# Tuning an antibody against ribosomal protein L19

The target is ribosomal protein L19 from Spiralia: MSTLRLQKRLASKVLKCGKNKIWLDPNETNEIANANSRQNIRKLVKDGLIIRKPVKVPSRARVRKNAEARRKGRHMGHGKRKGS

The starting antibody Fv, numbered sequentially along each chain: VH: QVQLQQSGAEVMKPGASVKISCKGTGYDFTSAKLEWVKQRPGHGLERIGEIHLYFGITNYNEKFRGKATFTADKSSKTAYMQLSSLTSEDSAVYYCARLASMTISDSYWGQGTSVTVSS VL: DVLMTQTPLSLPVSLGDQASISCRSSQSLVDSDGDNYLEWYLQKPGQSPKLLIYKASNRYSGVPDRFSGSGSGTDFTLKISRVEAEDLGVYYCFQSLEDPDTFGGGTKLEIK

Folding the sequences together gives this model.
């Protein structure tokens, strides 16, 4: 039995995000398990025992690097494009 | 038994920066919130703010925004507070701690780190 | 910010006396569940603060029963029924309901 399924569902509603974005402090399982209302969950959020995980953002450096490579390909052919 | 071990006393010149460390032993330090508290002689206790050690999420009392900066290193189980642009008003004992809270009926404190700013 | 006002600032006592320390908050510390989110800490000379009382009236583990906390809303009291030498130091109240969490100014319990 998952002892924290209720708590994750309640936290999802309180933090307005999917259950997969909810972090429950693994060192405070007993305290978290005692929470059975949204108000109890709000207290755990205030205390940092329940967190909405930060969004993982794709690396912008790799996106910019790829965009740069494509631009250089176009510019590299500038002199060659004027063949006719 | 849980212990927070802080770095040693620092004597600093005005305008310098100092970095205080706080290492947890006796439990999984990196999955918890840690708080920092200032105690000036004759001025009591003043909570500076907090950091969530696993995610690095910080929350500062606005009075200390720009003065204090919290970081954490999960691999060494160590939290840090850096104080910038030091003045005599920064001379204090600084604690890392976990305070009792709405859902936590426990507390533990580091031994304190004395910072003295002298001209 | 919630302002926490402690009285008295200094409380001289003889060993064996009863002591009473007041803490008043600028706003209610009662939440919707009826609990009062006020704590008491003791800082003995040369030591870090230690928790004595949580949620206004609950003694922390290992705290002698001569310590008692009472009060609700904005007005709270810590009582020591018979002061011992190990009780000397500075007592702080602390509110844990509203961000930023704040301490009172402290009350020094000292020998007359």
């Amino acid at each position: 039995m998952s002892t924290l399924r209720l708590q994750k569902r309640l936290a999802s509603k309180v933090l307005k995000c999917g259950k997969n974005k909810i972090w429950l402090d693994p060192n405070e399982t007993n305290e978290i398990a005692n929470a059975n209302s949204r108000q109890n969950i709000r207290k755990l959020v205030k205390d940092g025992l329940i967190i909405r995980k930060p969004v993982k953002v794709p690396s912008r450096a790799r996106v910019r690097k790829n965009a740069e490579a494509r631009r250089k390909g176009r510019h590299m052919g500038h002199g060659k494009r004027k063949g006719s | 038994q849980v212990q927070l071990q802080q770095s040693g006393a620092e004597v600093m010149k005005p305008g310098a920066s100092v970095k205080i460390s706080c290492k947890g032993t006796g439990y999984d330090f990196t999955s918890a919130k840690l708080e920092w508290v200032k105690q000036r002689p004759g001025h009591g206790l003043e909570r500076i703010g907090e950091i969530h050690l696993y995610f690095g999420i910080t929350n500062y009392n606005e009075k200390f925004r720009g003065k204090a900066t919290f970081t954490a290193d999960k691999s060494s189980k160590t939290a840090y507070m850096q104080l910038s642009s030091l003045t005599s008003e920064d001379s204090a004992v600084y604690y890392c701690a976990r305070l009792a809270s709405m859902t936590i009926s426990d507390s533990y404190w580091g031994q304190g780190t004395s910072v003295t700013v002298s001209s | 910010d919630v302002l926490m006002t402690q009285t008295p600032l200094s409380l001289p006592v003889s060993l064996g006396d009863q002591a009473s320390i007041s803490c008043r908050s600028s706003q209610s510390l009662v939440d919707s569940d009826g609990d009062n989110y006020l704590e008491w800490y003791l800082q003995k000379p040369g030591q870090s603060p230690k928790l004595l009382i949580y949620k206004a009236s609950n003694r922390y583990s290992g705290v002698p029963d001569r310590f008692s906390g009472s009060g609700s809303g904005t007005d709270f009291t810590l009582k020591i029924s018979r002061v011992e030498a190990e009780d000397l130091g500075v007592y702080y109240c602390f509110q844990s309901l509203e961000d930023p969490d704040t301490f009172g100014g402290g009350t020094k319990l000292e020998i007359k």

Nothing here is measured experimentally; both the structures and the effects on binding are computational predictions.

## The heavy-chain loops around target Trp23 and Asn27

Introduce heavy-chain p.Asp28His/light-chain p.Ser96Tyr and what you get is essentially no shift in predicted binding. Heavy-chain His28 packs against and hydrogen-bonds to target Asn27, which the aspartate only grazed. Meanwhile, light-chain position 96 loses its backbone hydrogen bond to target Lys46. The gain and loss may cancel, and the starting design remains the parent sequence.

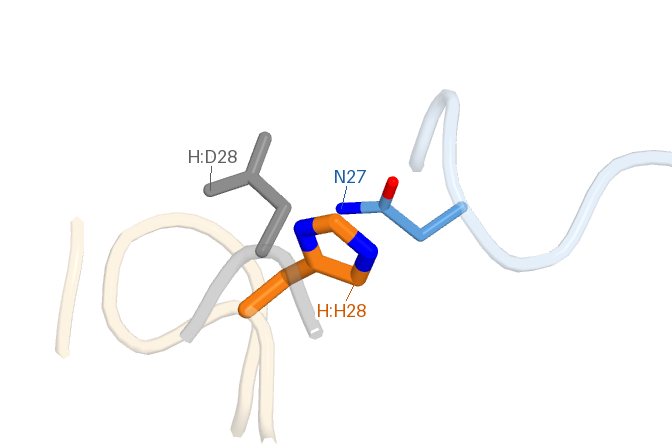
Heavy-chain p.Asp28His beside target Asn27, with the old side chain in gray, the new one in orange and the target in blue. Each close-up shows one of several predicted models, with close polar atoms joined by dashes; the discussion ignores those that don't recur across predictions.

In our computational screen, heavy-chain p.Ala32Trp/p.Phe55Trp is predicted to strengthen binding. Heavy-chain Trp55 covers the same target residues as the phenylalanine (Trp23, Ile51, Lys53 and Pro54) with a larger ring. Heavy-chain Ala32 brushed target Asp25, while its replacement makes no lasting contact, so any contribution is probably indirect.

Nearby, heavy-chain Asp28 gains a hydrogen bond to target Asn27 and heavy-chain Ile57 meets target Ile51, though some packing is lost elsewhere. Neither mutation can take sole credit, and both enter the parent sequence.

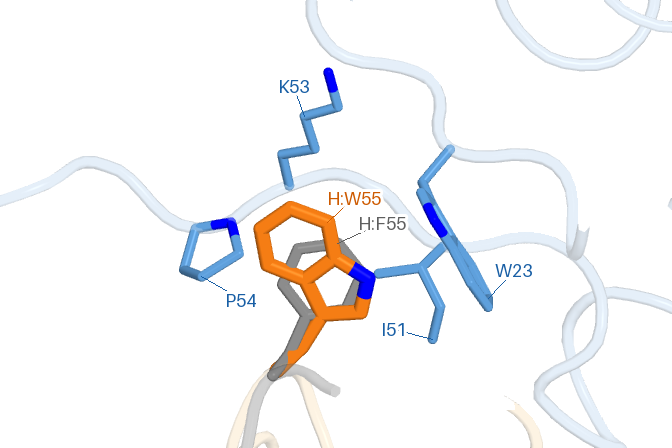
Heavy-chain p.Phe55Trp with target Trp23, Ile51, Lys53 and Pro54.

Heavy-chain p.Ser31Lys/light-chain p.Asp31Gln appears to impair modelled binding. The heavy-chain serine's hydrogen bonds to target Asp25 and Asn27 give way to a lysine resting on target Pro26. The neutral light-chain glutamine cannot keep the aspartate's salt bridge to target Lys43. Either loss could explain the decline, and the mutant is dropped.

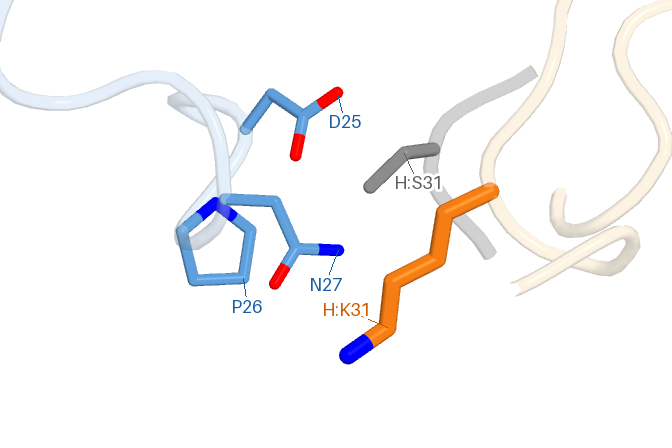
Heavy-chain p.Ser31Lys with target Asp25, Pro26 and Asn27.

Compared with the parent sequence, heavy-chain p.Thr30Ser/p.Trp55Phe produces roughly equivalent predicted binding. Heavy-chain position 30 only skims the target either way. The restored phenylalanine reaches the same four target residues as the tryptophan, suggesting that either aromatic ring can serve this patch. The parent sequence stays as it is.

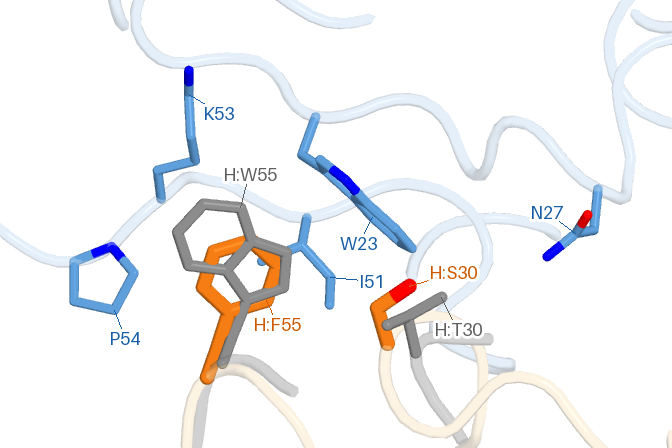
Heavy-chain p.Thr30Ser/p.Trp55Phe with target Trp23, Asn27, Ile51, Lys53 and Pro54.

Heavy-chain p.His52Asn is strongly unfavorable for predicted binding. The histidine lies against target Trp23, Gly48 and Ile51, whereas asparagine reaches only Ile51. Heavy-chain Ser31 and Lys33 also lose hydrogen bonds, and heavy-chain Trp55 comes off target Ile51. The histidine ring seems to both fill this spot and steady its neighbors, and it is retained.

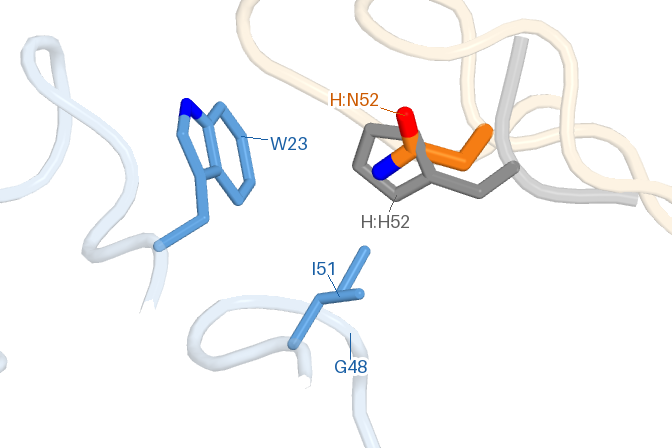
Heavy-chain p.His52Asn with target Trp23, Gly48 and Ile51.

## The target helix at Lys46 and Asp47

What the heavy-chain p.Ile104Met/light-chain p.Asp101Asn mutant does to computed binding is essentially nothing. The methionine trades packing on target Asp47 for target Leu49. The asparagine gives up a salt bridge to target Lys46, which also loses its hydrogen bond to light-chain Ser96. The contacts do not show why these losses are tolerated. Neither mutation is kept.

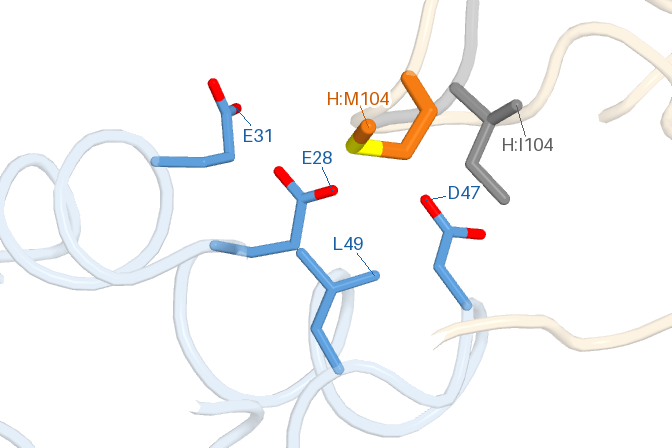
Heavy-chain p.Ile104Met with target Glu28, Glu31, Asp47 and Leu49.

Introduce heavy-chain p.Ser101Asn/light-chain p.Leu97Phe and you get a decline in predicted binding. Heavy-chain Ser101 hydrogen-bonds to target Asp47, but the longer asparagine merely leans on it. Light-chain position 97 loses a faint contact with target Lys46. A new salt bridge from light-chain Asp35 to target Lys43 apparently does not compensate, and the parent sequence stands.

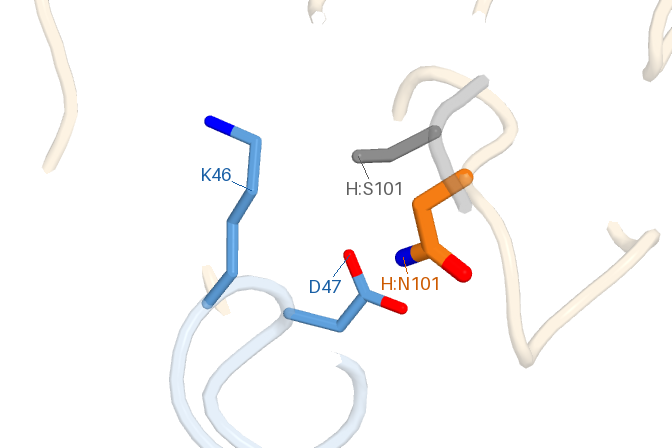
Heavy-chain p.Ser101Asn with target Lys46 and Asp47.

Light-chain p.Asp99Glu is predicted to leave binding about unchanged. The glutamate keeps the negative charge but packs against target Lys46 instead of forming a salt bridge. That bridge may be dispensable because light-chain Asp101 also pairs with this lysine. The mutation is not carried forward.

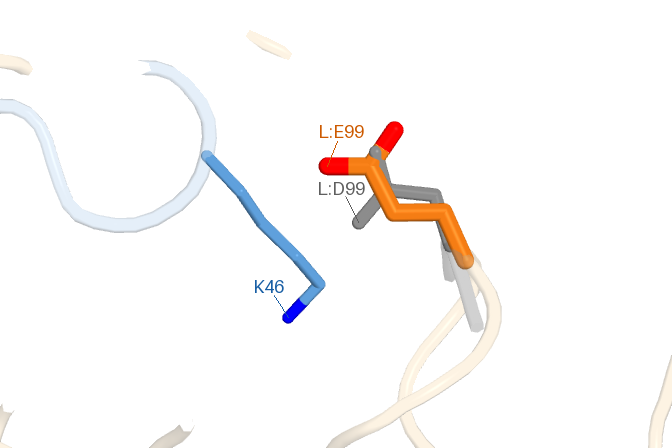
Light-chain p.Asp99Glu with target Lys46.

## The rim beside target Trp23 and Asn27

Heavy-chain p.Thr30Ser/p.Tyr54Leu appears to improve modelled binding. Heavy-chain Tyr54 had no stable contact, whereas the leucine settles against target Trp23. Heavy-chain position 30 gives up its glancing contacts with target Trp23 and Asn27. Hydrophobic packing on the indole ring is a plausible explanation, although the leucine is not tested alone. Both mutations join the parent sequence.

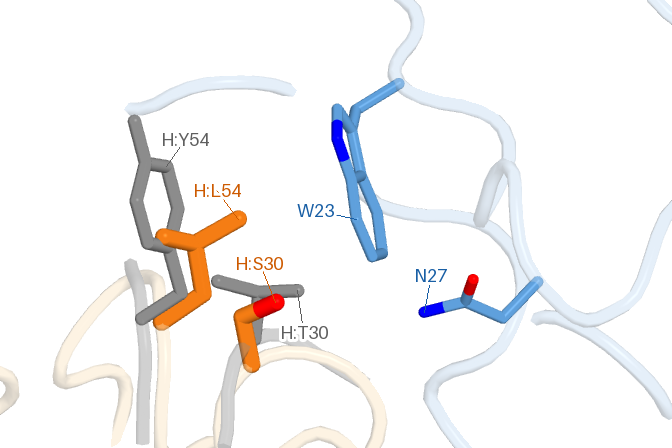
Heavy-chain p.Thr30Ser/p.Tyr54Leu with target Trp23 and Asn27.

Against that updated parent sequence, heavy-chain p.Asp28Thr produces tighter predicted binding. The threonine still packs against target Asn27, although both this position and heavy-chain Ser31 lose their hydrogen bonds to it. In exchange, heavy-chain Tyr27 meets target Asn27, heavy-chain Ser31 meets target Trp23, and heavy-chain Arg98 forms a salt bridge with target Glu28. A small, uncharged side chain may let the surrounding residues sit more comfortably. This mutant becomes the parent sequence.

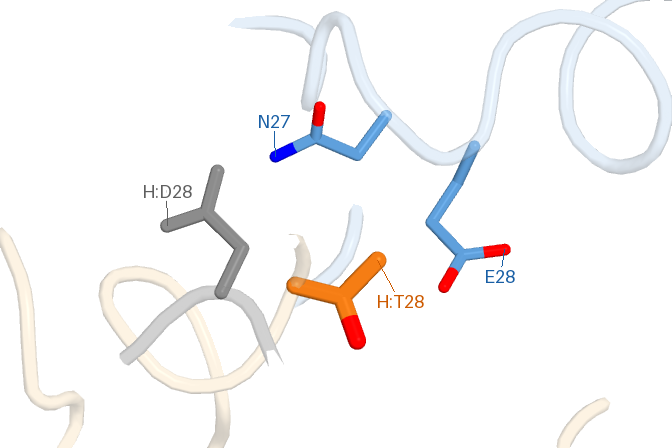
Heavy-chain p.Asp28Thr with target Asn27 and Glu28.

## Across the target's strands and helix

Heavy-chain p.His52Tyr/light-chain p.Asp31Glu is highly unfavorable for computed binding. The pose shifts, and the tyrosine lands on target Pro54, away from the histidine's packing partners and its hydrogen bond to the target Gly48 backbone. The light-chain glutamate loses the aspartate's links to target Gln39 and Lys43. Either replacement may be too long for its site, and both are discarded.

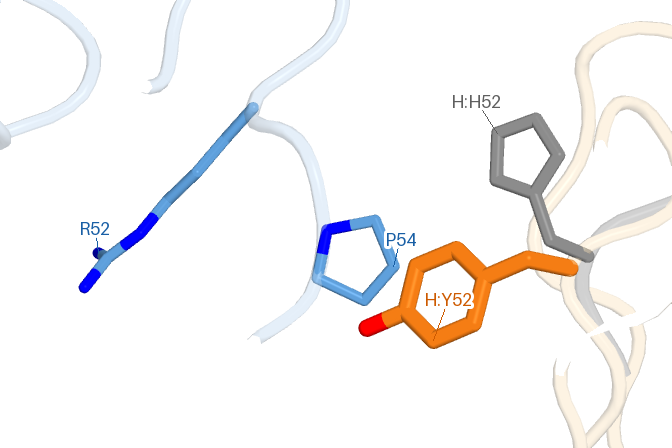
Heavy-chain p.His52Tyr with target Arg52 and Pro54, the parent structure overlaid on the mutant's pose.

What heavy-chain p.Leu54Val/p.Ser101Asp does to predicted binding is reduce it sharply. The antibody adopts a different pose, in which the valine still touches target Trp23 but heavy-chain Asp101 has no steady partner. The serine hydrogen-bonded to target Asp47, so a carboxylate in its place probably meets charge repulsion. The parent sequence is unchanged.

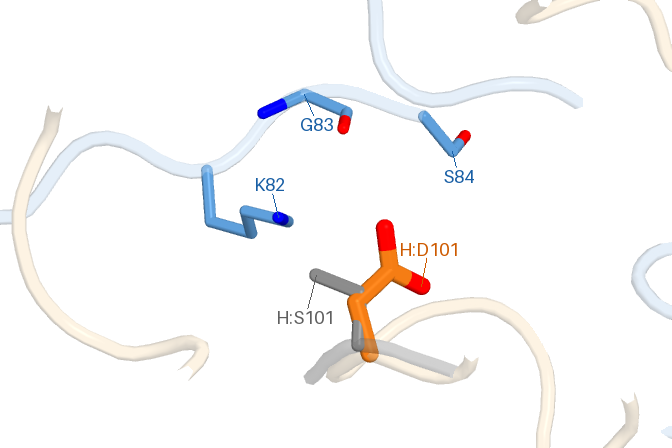
Heavy-chain p.Ser101Asp with target Lys82, Gly83 and Ser84, the parent structure overlaid on the mutant's pose.

Introduce heavy-chain p.Thr28Lys and the result is a steep fall in predicted binding. Where threonine rested on target Asn27, lysine forms a salt bridge with target Asp25 and touches target Gly48, but in a different binding pose. One attractive charge pair seems a poor trade for the previous arrangement, and threonine stays.

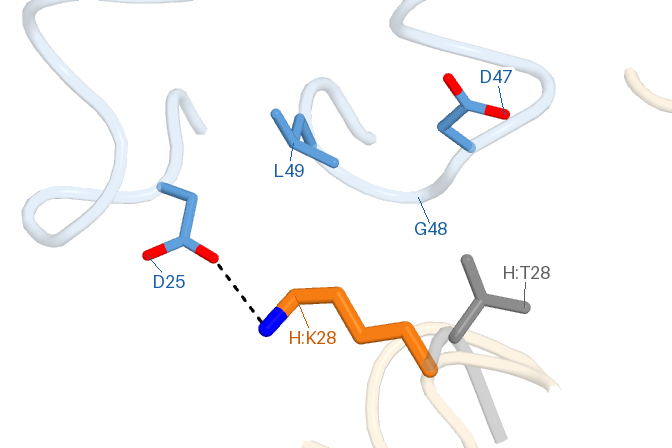
Heavy-chain p.Thr28Lys with target Asp25, Asp47, Gly48 and Leu49, the parent structure overlaid on the mutant's pose.

In our screen, heavy-chain p.Trp55Ile/p.Thr103Asn is predicted to weaken binding greatly. The isoleucine holds target Trp23 and Ile51 but no longer reaches Lys53 or Pro54. The asparagine keeps the hydrogen bonds to target Asp47 and packing on Leu44, yet loses target Glu31 and Lys43. Heavy-chain Tyr27 and Ser31 also shed contacts. Poorer packing at either mutated site could be responsible, and the mutant is set aside.

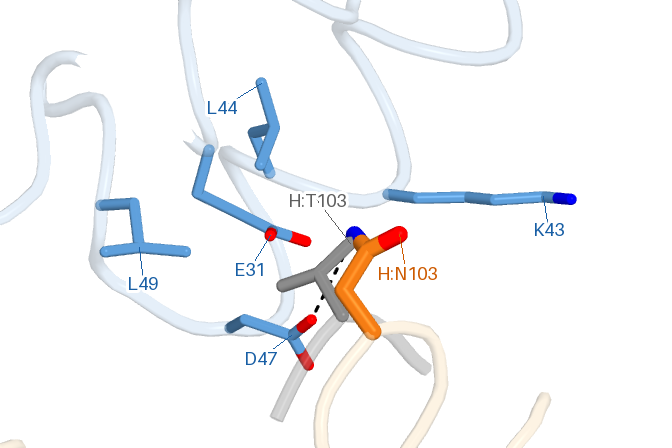
Heavy-chain p.Thr103Asn with target Glu31, Lys43, Leu44, Asp47 and Leu49.

Heavy-chain p.Trp55Phe/p.Met102Glu appears to impair modelled binding severely. The mutant cannot be placed reliably on the target, so its contacts are unknown. In the parent sequence, heavy-chain Met102 lies along target Lys43 and Lys46 and makes a backbone hydrogen bond to target Asp47. Since the phenylalanine was tolerated earlier, suspicion falls on the glutamate, which would replace nonpolar packing with a negative charge near that aspartate. Neither mutation is adopted.

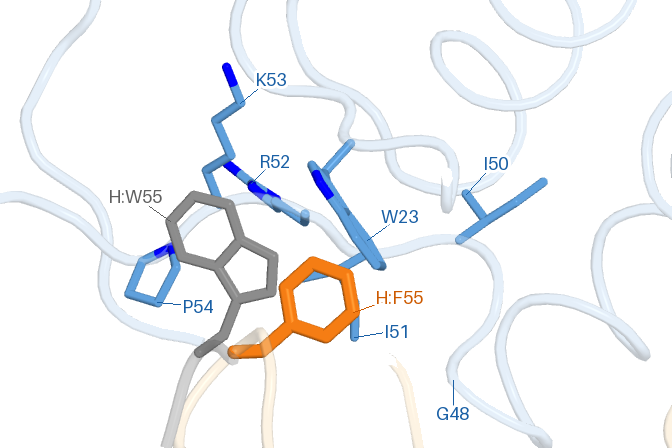
Heavy-chain p.Trp55Phe with target Trp23, Ile51, Lys53, Pro54 and their neighbors, the mutant overlaid on the parent's pose.

## The whole interface

The best design overall carries heavy-chain p.Asp28Thr/p.Thr30Ser/p.Ala32Trp/p.Tyr54Leu/p.Phe55Trp and the original light chain. Its interface is modelled with confidence, and its predicted binding is far better than that of the starting design.

Its sequence is: VH: QVQLQQSGAEVMKPGASVKISCKGTGYTFSSWKLEWVKQRPGHGLERIGEIHLLWGITNYNEKFRGKATFTADKSSKTAYMQLSSLTSEDSAVYYCARLASMTISDSYWGQGTSVTVSS VL: DVLMTQTPLSLPVSLGDQASISCRSSQSLVDSDGDNYLEWYLQKPGQSPKLLIYKASNRYSGVPDRFSGSGSGTDFTLKISRVEAEDLGVYYCFQSLEDPDTFGGGTKLEIK

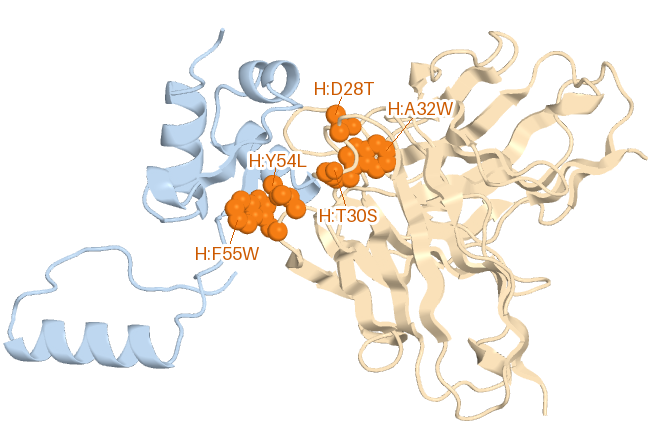
The final complex, with the target in pale blue, the antibody in pale orange and side chains that differ from the start as orange spheres.

Over the target patch formed by Trp23, Ile51 and Pro54, the predictions favor close packing. That means histidine at heavy-chain 52, an aromatic ring at heavy-chain 55 and probably leucine at heavy-chain 54. Along the target loop bearing Asp25 and Asn27, they favor small, neutral residues such as heavy-chain Thr28 and Ser31.

At the helix, they favor hydrogen bonds to target Asp47 from heavy-chain Ser101 and Thr103, with the nonpolar Met102 between them. Light-chain aspartates complement the target's lysines: Asp31 and Asp33 pair with target Lys43, while light-chain Asp99 and Asp101 share target Lys46, where losing one bridge seems tolerable.

The predictions argue most directly against asparagine at heavy-chain 52 and lysine at heavy-chain 28. Paired mutants also suggest avoiding tyrosine at heavy-chain 52, acidic residues at heavy-chain 101 or 102, and replacements for heavy-chain Ser31 or light-chain Asp31.